Client: The target is a barstar (barnase inhibitor) domain-containing protein from Erwiniaceae: MLEMHFDFSILNSRMAFYRSFAEQSGAGEHFGANLDALWDVLTGELALPARLWLYHLPPRAERGELAAIIALLEEAACELDGELILQPA

The starting nanobody, numbered sequentially along its chain, is: EVQLVESGGGLVQPGGSLTLSCAASGFTSDALLMAWYRQAPGKKRELVAGILRRGIKLYMDSVKGRFTISRDNAKNSVYLQMNSLRAEDTAVYYCAADLAGGFEETIYWGQGTLVTVSS

Co-folded model of the target and the binder:
Amino acid sequence: MLEMHFDFSILNSRMAFYRSFAEQSGAGEHFGANLDALWDVLTGELALPARLWLYHLPPRAERGELAAIIALLEEAACELDGELILQPA
Amino acid sequence: EVQLVESGGGLVQPGGSLTLSCAASGFTSDALLMAWYRQAPGKKRELVAGILRRGIKLYMDSVKGRFTISRDNAKNSVYLQMNSLRAEDTAVYYCAADLAGGFEETIYWGQGTLVTVSS
Repeated sequence: MLEMHFDFSILNSRMAFYRSFAEQSGAGEHFGANLDALWDVLTGELALPARLWLYHLPPRAERGELAAIIALLEEAACELDGELILQPA
Repeated sequence: EVQLVESGGGLVQPGGSLTLSCAASGFTSDALLMAWYRQAPGKKRELVAGILRRGIKLYMDSVKGRFTISRDNAKNSVYLQMNSLRAEDTAVYYCAADLAGGFEETIYWGQGTLVTVSS
């Protein structure tokens, strides 16, 4: 099972998240670093099953520019019907 | 120059409905999130709903089933249909555009439209 780890006390910008995601997912240097690219990797390229560990996940009102990214992760997990697991920690 | 103009806010009773509209200009055809955020007095701005260029729709949990985001590419507009409104939905609603990735680009914001849900 692929496991990726995201600590939101450190990942405080979209860029920081996208760099970490590209590194851990195997998407590599050509990852587009945007929401469309993120969706494509999650739904079409990622080695499933996968588990995403979300450390220090902020409350919804405190997510700032990461709000759309986190919402996209939630939607992808729903779309993939249990093959992508979001694990709060 | 990117410009976002919101309309459709107002005073409505609990259980009522409103449709918010956002007319956008100055965009390229590249990857684009269009979204509605809201800010209640004394609180931080939070994402309410978003729609990606590909049509993928995103919602905060508390509005799922009550709000619908939609997009009219011909008019370059995004809409938020708000049904079953509650007092907690009272806020200034902002249209937002995220043009491309997290690199060097800022989120563009409209001026906001006030929604008041009150008896």

Consultant: Every structure and binding outcome here is predicted, not measured.

Client: After I56->T and G101->E, how well does the nanobody bind?

Consultant: Probably better than before, so this variant becomes the current lead. In CDR2, T56 rests against target W39 as isoleucine did, while E101 in CDR3 finds no lasting partner. Elsewhere, binder L52 gains target W39 and L72, and binder E46 meets target R60. Binder D61 loses its salt bridge to that arginine, and binder F103 leaves target M15. Neither substitution can take sole credit.

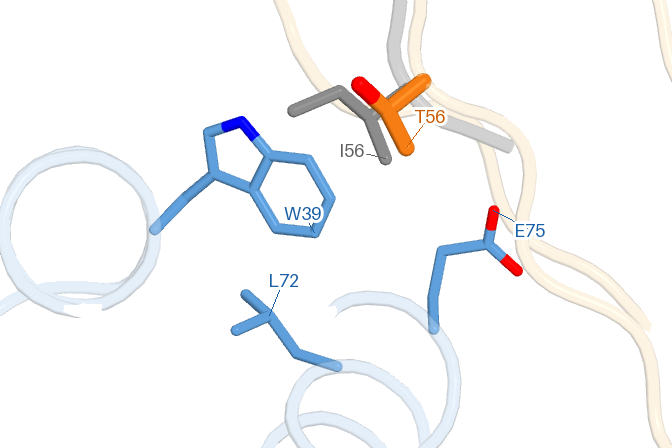
I56->T, with the old side chain gray, the new one orange, and target W39, L72 and E75 blue. These views use one predicted model apiece and draw its polar contacts as dashes; the discussion ignores those that don't recur across predictions.

Client: Is L32->R a gain or a loss for binding?

Consultant: A large predicted loss. The CDR1 leucine lies against target D36, and with arginine the nanobody cannot be placed reliably. A nearby acid is apparently not enough to make a long, charged side chain fit.

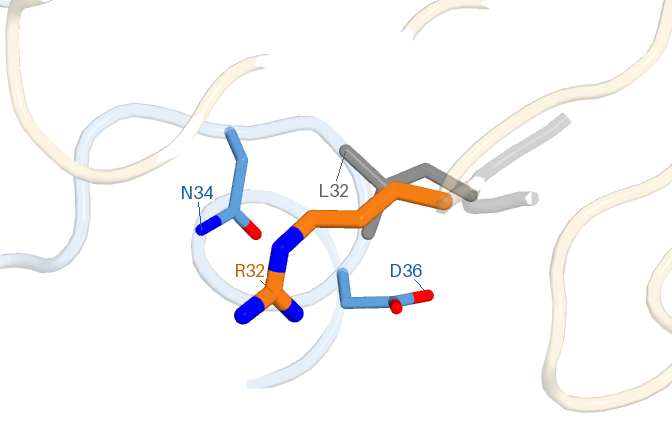
L32->R beside target N34 and D36.

Client: How does predicted affinity change with E105->N and I107->Q?

Consultant: It falls sharply, and no convincing complex forms. In CDR3, E105 makes a salt bridge with target R14 and hydrogen bonds to target Y18 and the L35 backbone, whereas I107 only grazes the target. Losing the glutamate is the likelier cause, though it is not tested alone.

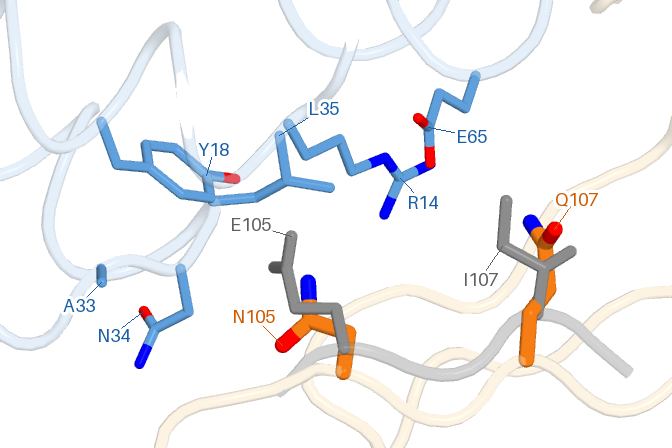
E105->N and I107->Q with target R14, Y18, N34, L35 and E65.

Client: In which direction do L32->N and R53->K push binding?

Consultant: Downward, by prediction. Binder residue 32 shifts from target D36 to N34, and K53 in CDR2 only skims D36, where arginine made a salt bridge. Binder E105 also loses target Y18. New backbone hydrogen bonds from CDR3 apparently fail to compensate.

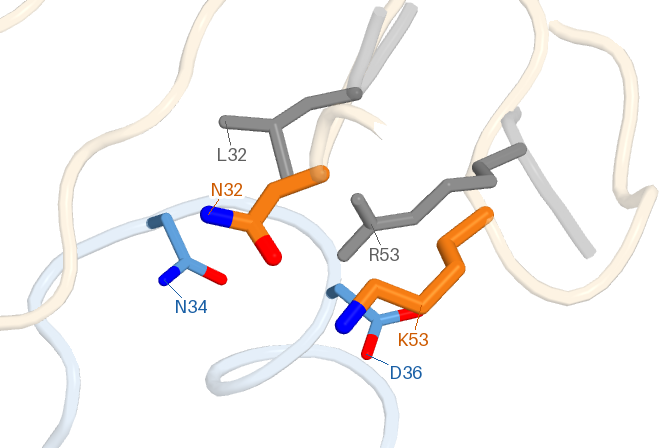
L32->N and R53->K near target N34 and D36.

Client: How well does it bind after R54->K and T56->I?

Consultant: Probably about as well as before, so the current lead stays. Lysine keeps the salt bridge to target D40 while leaning on D36 instead of W39. Binder I56 still meets that tryptophan, though binder L52 loses it.

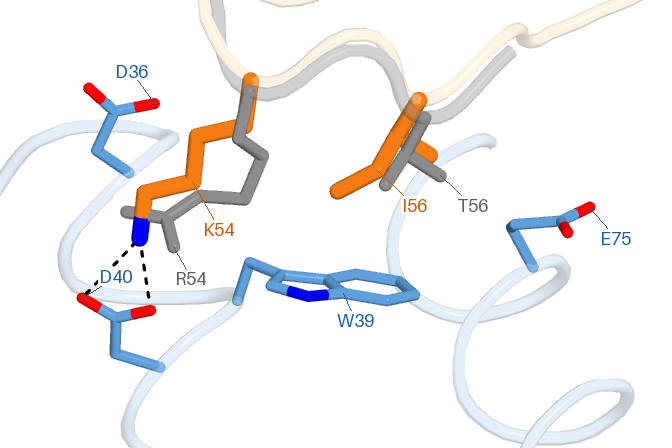
R54->K and T56->I with target D36, W39, D40 and E75.

Client: Is the variant with R53->Y and R54->H a gain or a loss?

Consultant: A heavy loss, as modelled. The salt bridges to target D36 and D40 both disappear. Y53 hardly reaches the aspartate, and H54 hydrogen-bonds to target W39 instead. Removing both positive charges facing this acidic patch may be the cost.

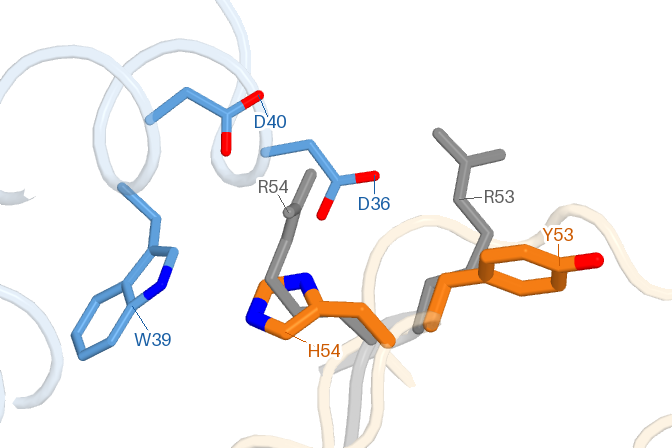
R53->Y and R54->H with target D36, W39 and D40.

Client: What happens to predicted affinity with D98->E?

Consultant: It falls. Either acid at this CDR3 position forms a salt bridge with target R14, and binder L47 even gains target A68, so the contacts do not explain the drop.

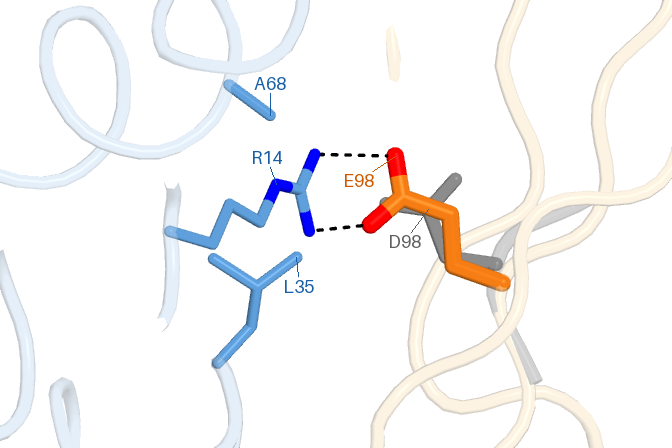
D98->E with target R14, L35 and A68.

Client: Which way do R54->N and I107->T move binding?

Consultant: Upward in the prediction, and both join the current lead. N54 gives up the salt bridge to target D40 and only brushes W39. T107 still grazes target R14 but no longer E65. The gain has no clear source in these contacts, but the D40 bridge appears dispensable.

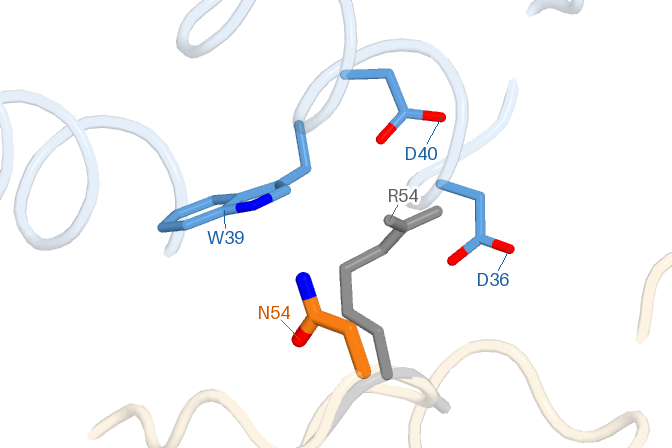
R54->N near target D36, W39 and D40.

Client: After L52->K, how well does it bind?

Consultant: Probably far less well, with no dependable arrangement on the target. The CDR2 leucine nestles against target W39 and L72, and lysine would presumably bury a charge among those hydrophobic side chains.

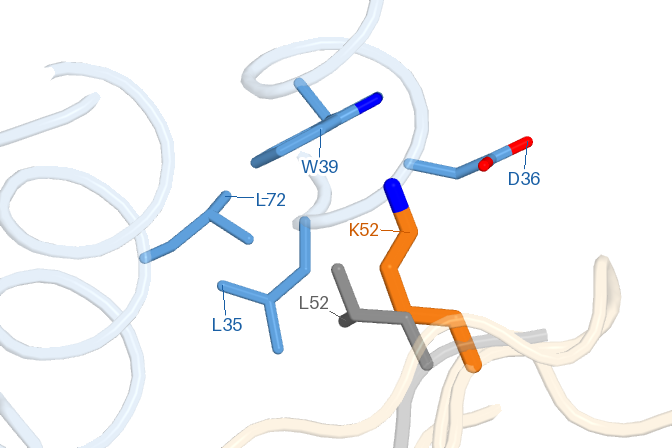
L52->K with target L35, D36, W39 and L72.

Client: Would you call T28->I a gain or a loss?

Consultant: Seemingly neither; it is a predicted wash and is not kept. Neither side chain at this CDR1 position stays in touch with the target.

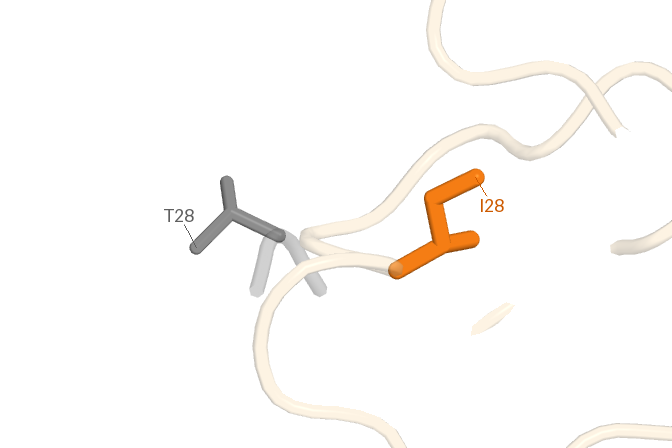
T28->I, with the old binder laid onto the new pose and no target residue close enough to draw.

Client: Describe the change in predicted affinity from T56->L and T107->I.

Consultant: It falls steeply. L56 touches target W39 and E75 just as threonine does, and I107 again grazes target E65, but binder L52 loses target W39. Leucine may disturb the packing around the tryptophan, although the two substitutions cannot be separated.

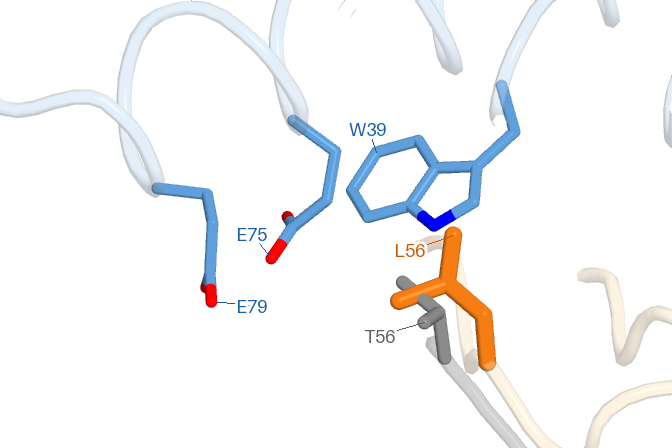
T56->L with target W39, E75 and E79.

Client: Where do R53->Y and T56->I push binding?

Consultant: Far downward, by prediction, leaving no trustworthy complex. Tyrosine cannot replace the salt bridge to target D36, and isoleucine adds bulk beside target W39 and E75. Both variants carrying Y53 fare very badly, while I56 appears earlier in a neutral pair, so suspicion falls mainly on losing R53.

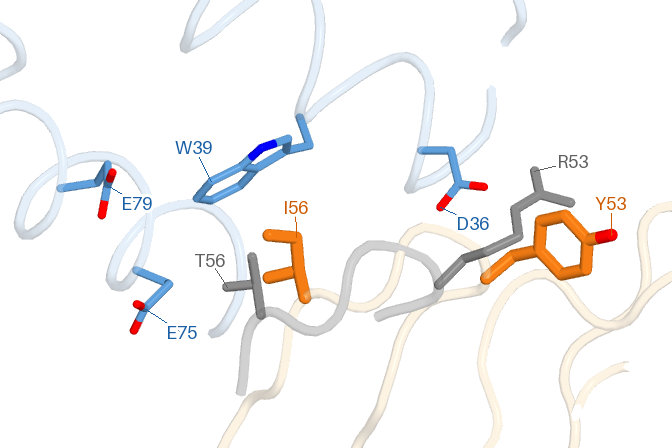
R53->Y and T56->I with target D36, W39, E75 and E79.

Client: How well does the nanobody bind after A100->I?

Consultant: Probably better, and I100 enters the current lead. Alanine at this CDR3 position makes no lasting contact, whereas isoleucine settles against target N34. The larger side chain plausibly closes a gap.

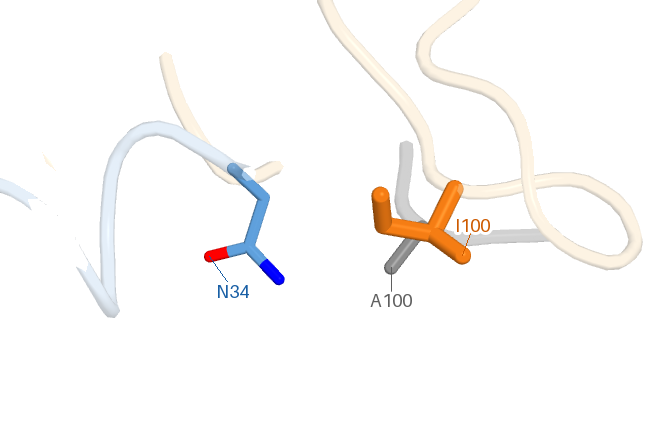
A100->I beside target N34.

Client: Is L52->M a gain or a loss, in your view?

Consultant: A predicted gain, and it is carried forward. Methionine keeps leucine's contacts with target W39 and L72 and adds L35. Its longer, flexible chain seems to cover more of this hydrophobic patch without bringing lysine's charge.

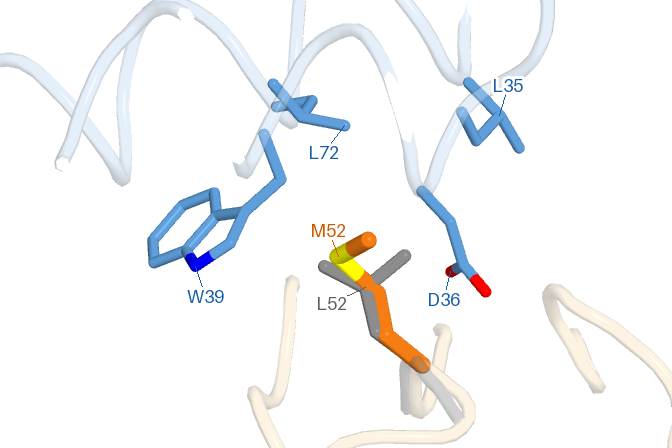
L52->M with target L35, D36, W39 and L72.

Client: How does predicted affinity respond to M52->L and N54->K?

Consultant: It falls. Leucine loses target L35, while K54 restores a salt bridge to target D40. Giving up methionine could account for the decline, and the bridge evidently does not make up for it.

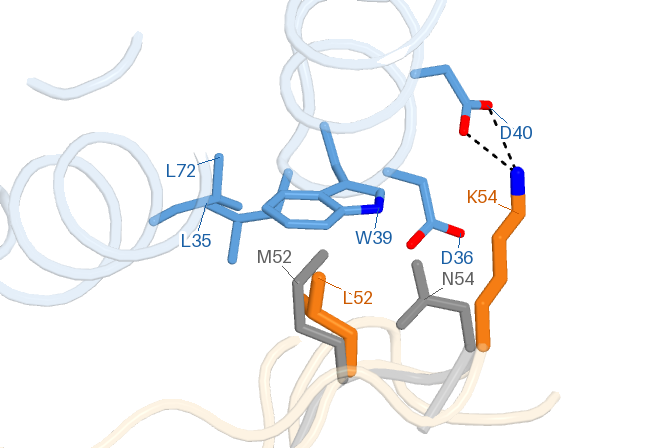
M52->L and N54->K with target L35, W39, D40 and L72.

Client: In which direction does L32->N alone push binding?

Consultant: Downward, as computed. Leucine lies across target N34 and D36, while asparagine keeps only D36. Together with the arginine result, this suggests that a nonpolar side chain fits best here despite its polar neighbours.

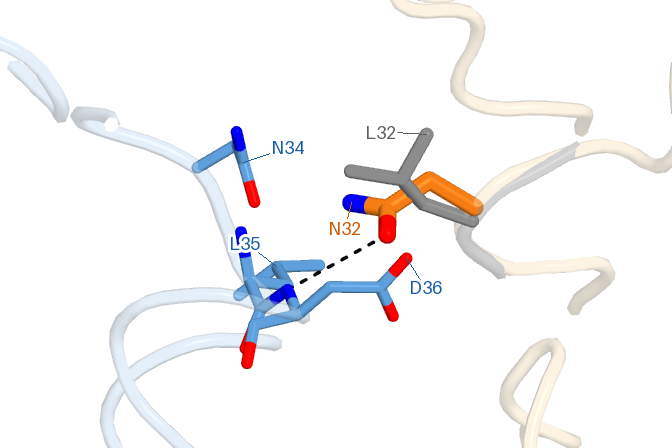
L32->N with target N34, L35 and D36.

Client: Which design comes out best overall?

Consultant: The one carrying L52->M, R54->N, I56->T, A100->I, G101->E and I107->T. It is predicted to bind far better than the start, with a confidently modelled interface: EVQLVESGGGLVQPGGSLTLSCAASGFTSDALLMAWYRQAPGKKRELVAGIMRNGTKLYMDSVKGRFTISRDNAKNSVYLQMNSLRAEDTAVYYCAADLIEGFEETTYWGQGTLVTVSS

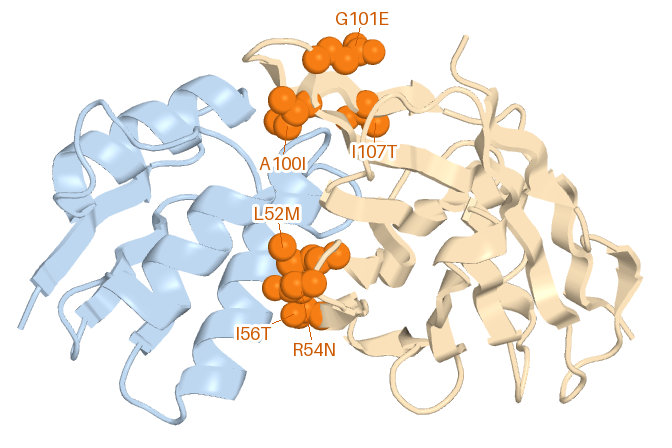
The whole final complex, with the target pale blue, the binder pale orange, and side chains that differ from the start as orange spheres.

Client: What does this target want from a binder?

Consultant: The predictions favor hydrophobic packing supported by particular salt bridges. Binder position 52 does best with methionine, against target L35, W39 and L72. Binder L33 also meets target L35, binder L58 covers target A71, L72 and E75, and the nonpolar binder residues L32 and I100 rest on target N34. A compact threonine at binder 56 seems a good match for target W39, though it is only ever changed alongside another residue.

For the polar contacts, they favor binder R53 facing target D36, the shorter acid D98 facing target R14, and binder E105 engaging target R14, Y18 and the L35 backbone. The case for R53 and E105 also rests on paired substitutions.

They argue against lysine at binder 52, arginine or asparagine at 32, glutamate at 98 and, less certainly, tyrosine at 53, leucine at 56 and losing the acid at 105. Not every salt bridge needs keeping, since the best design has none to target D40.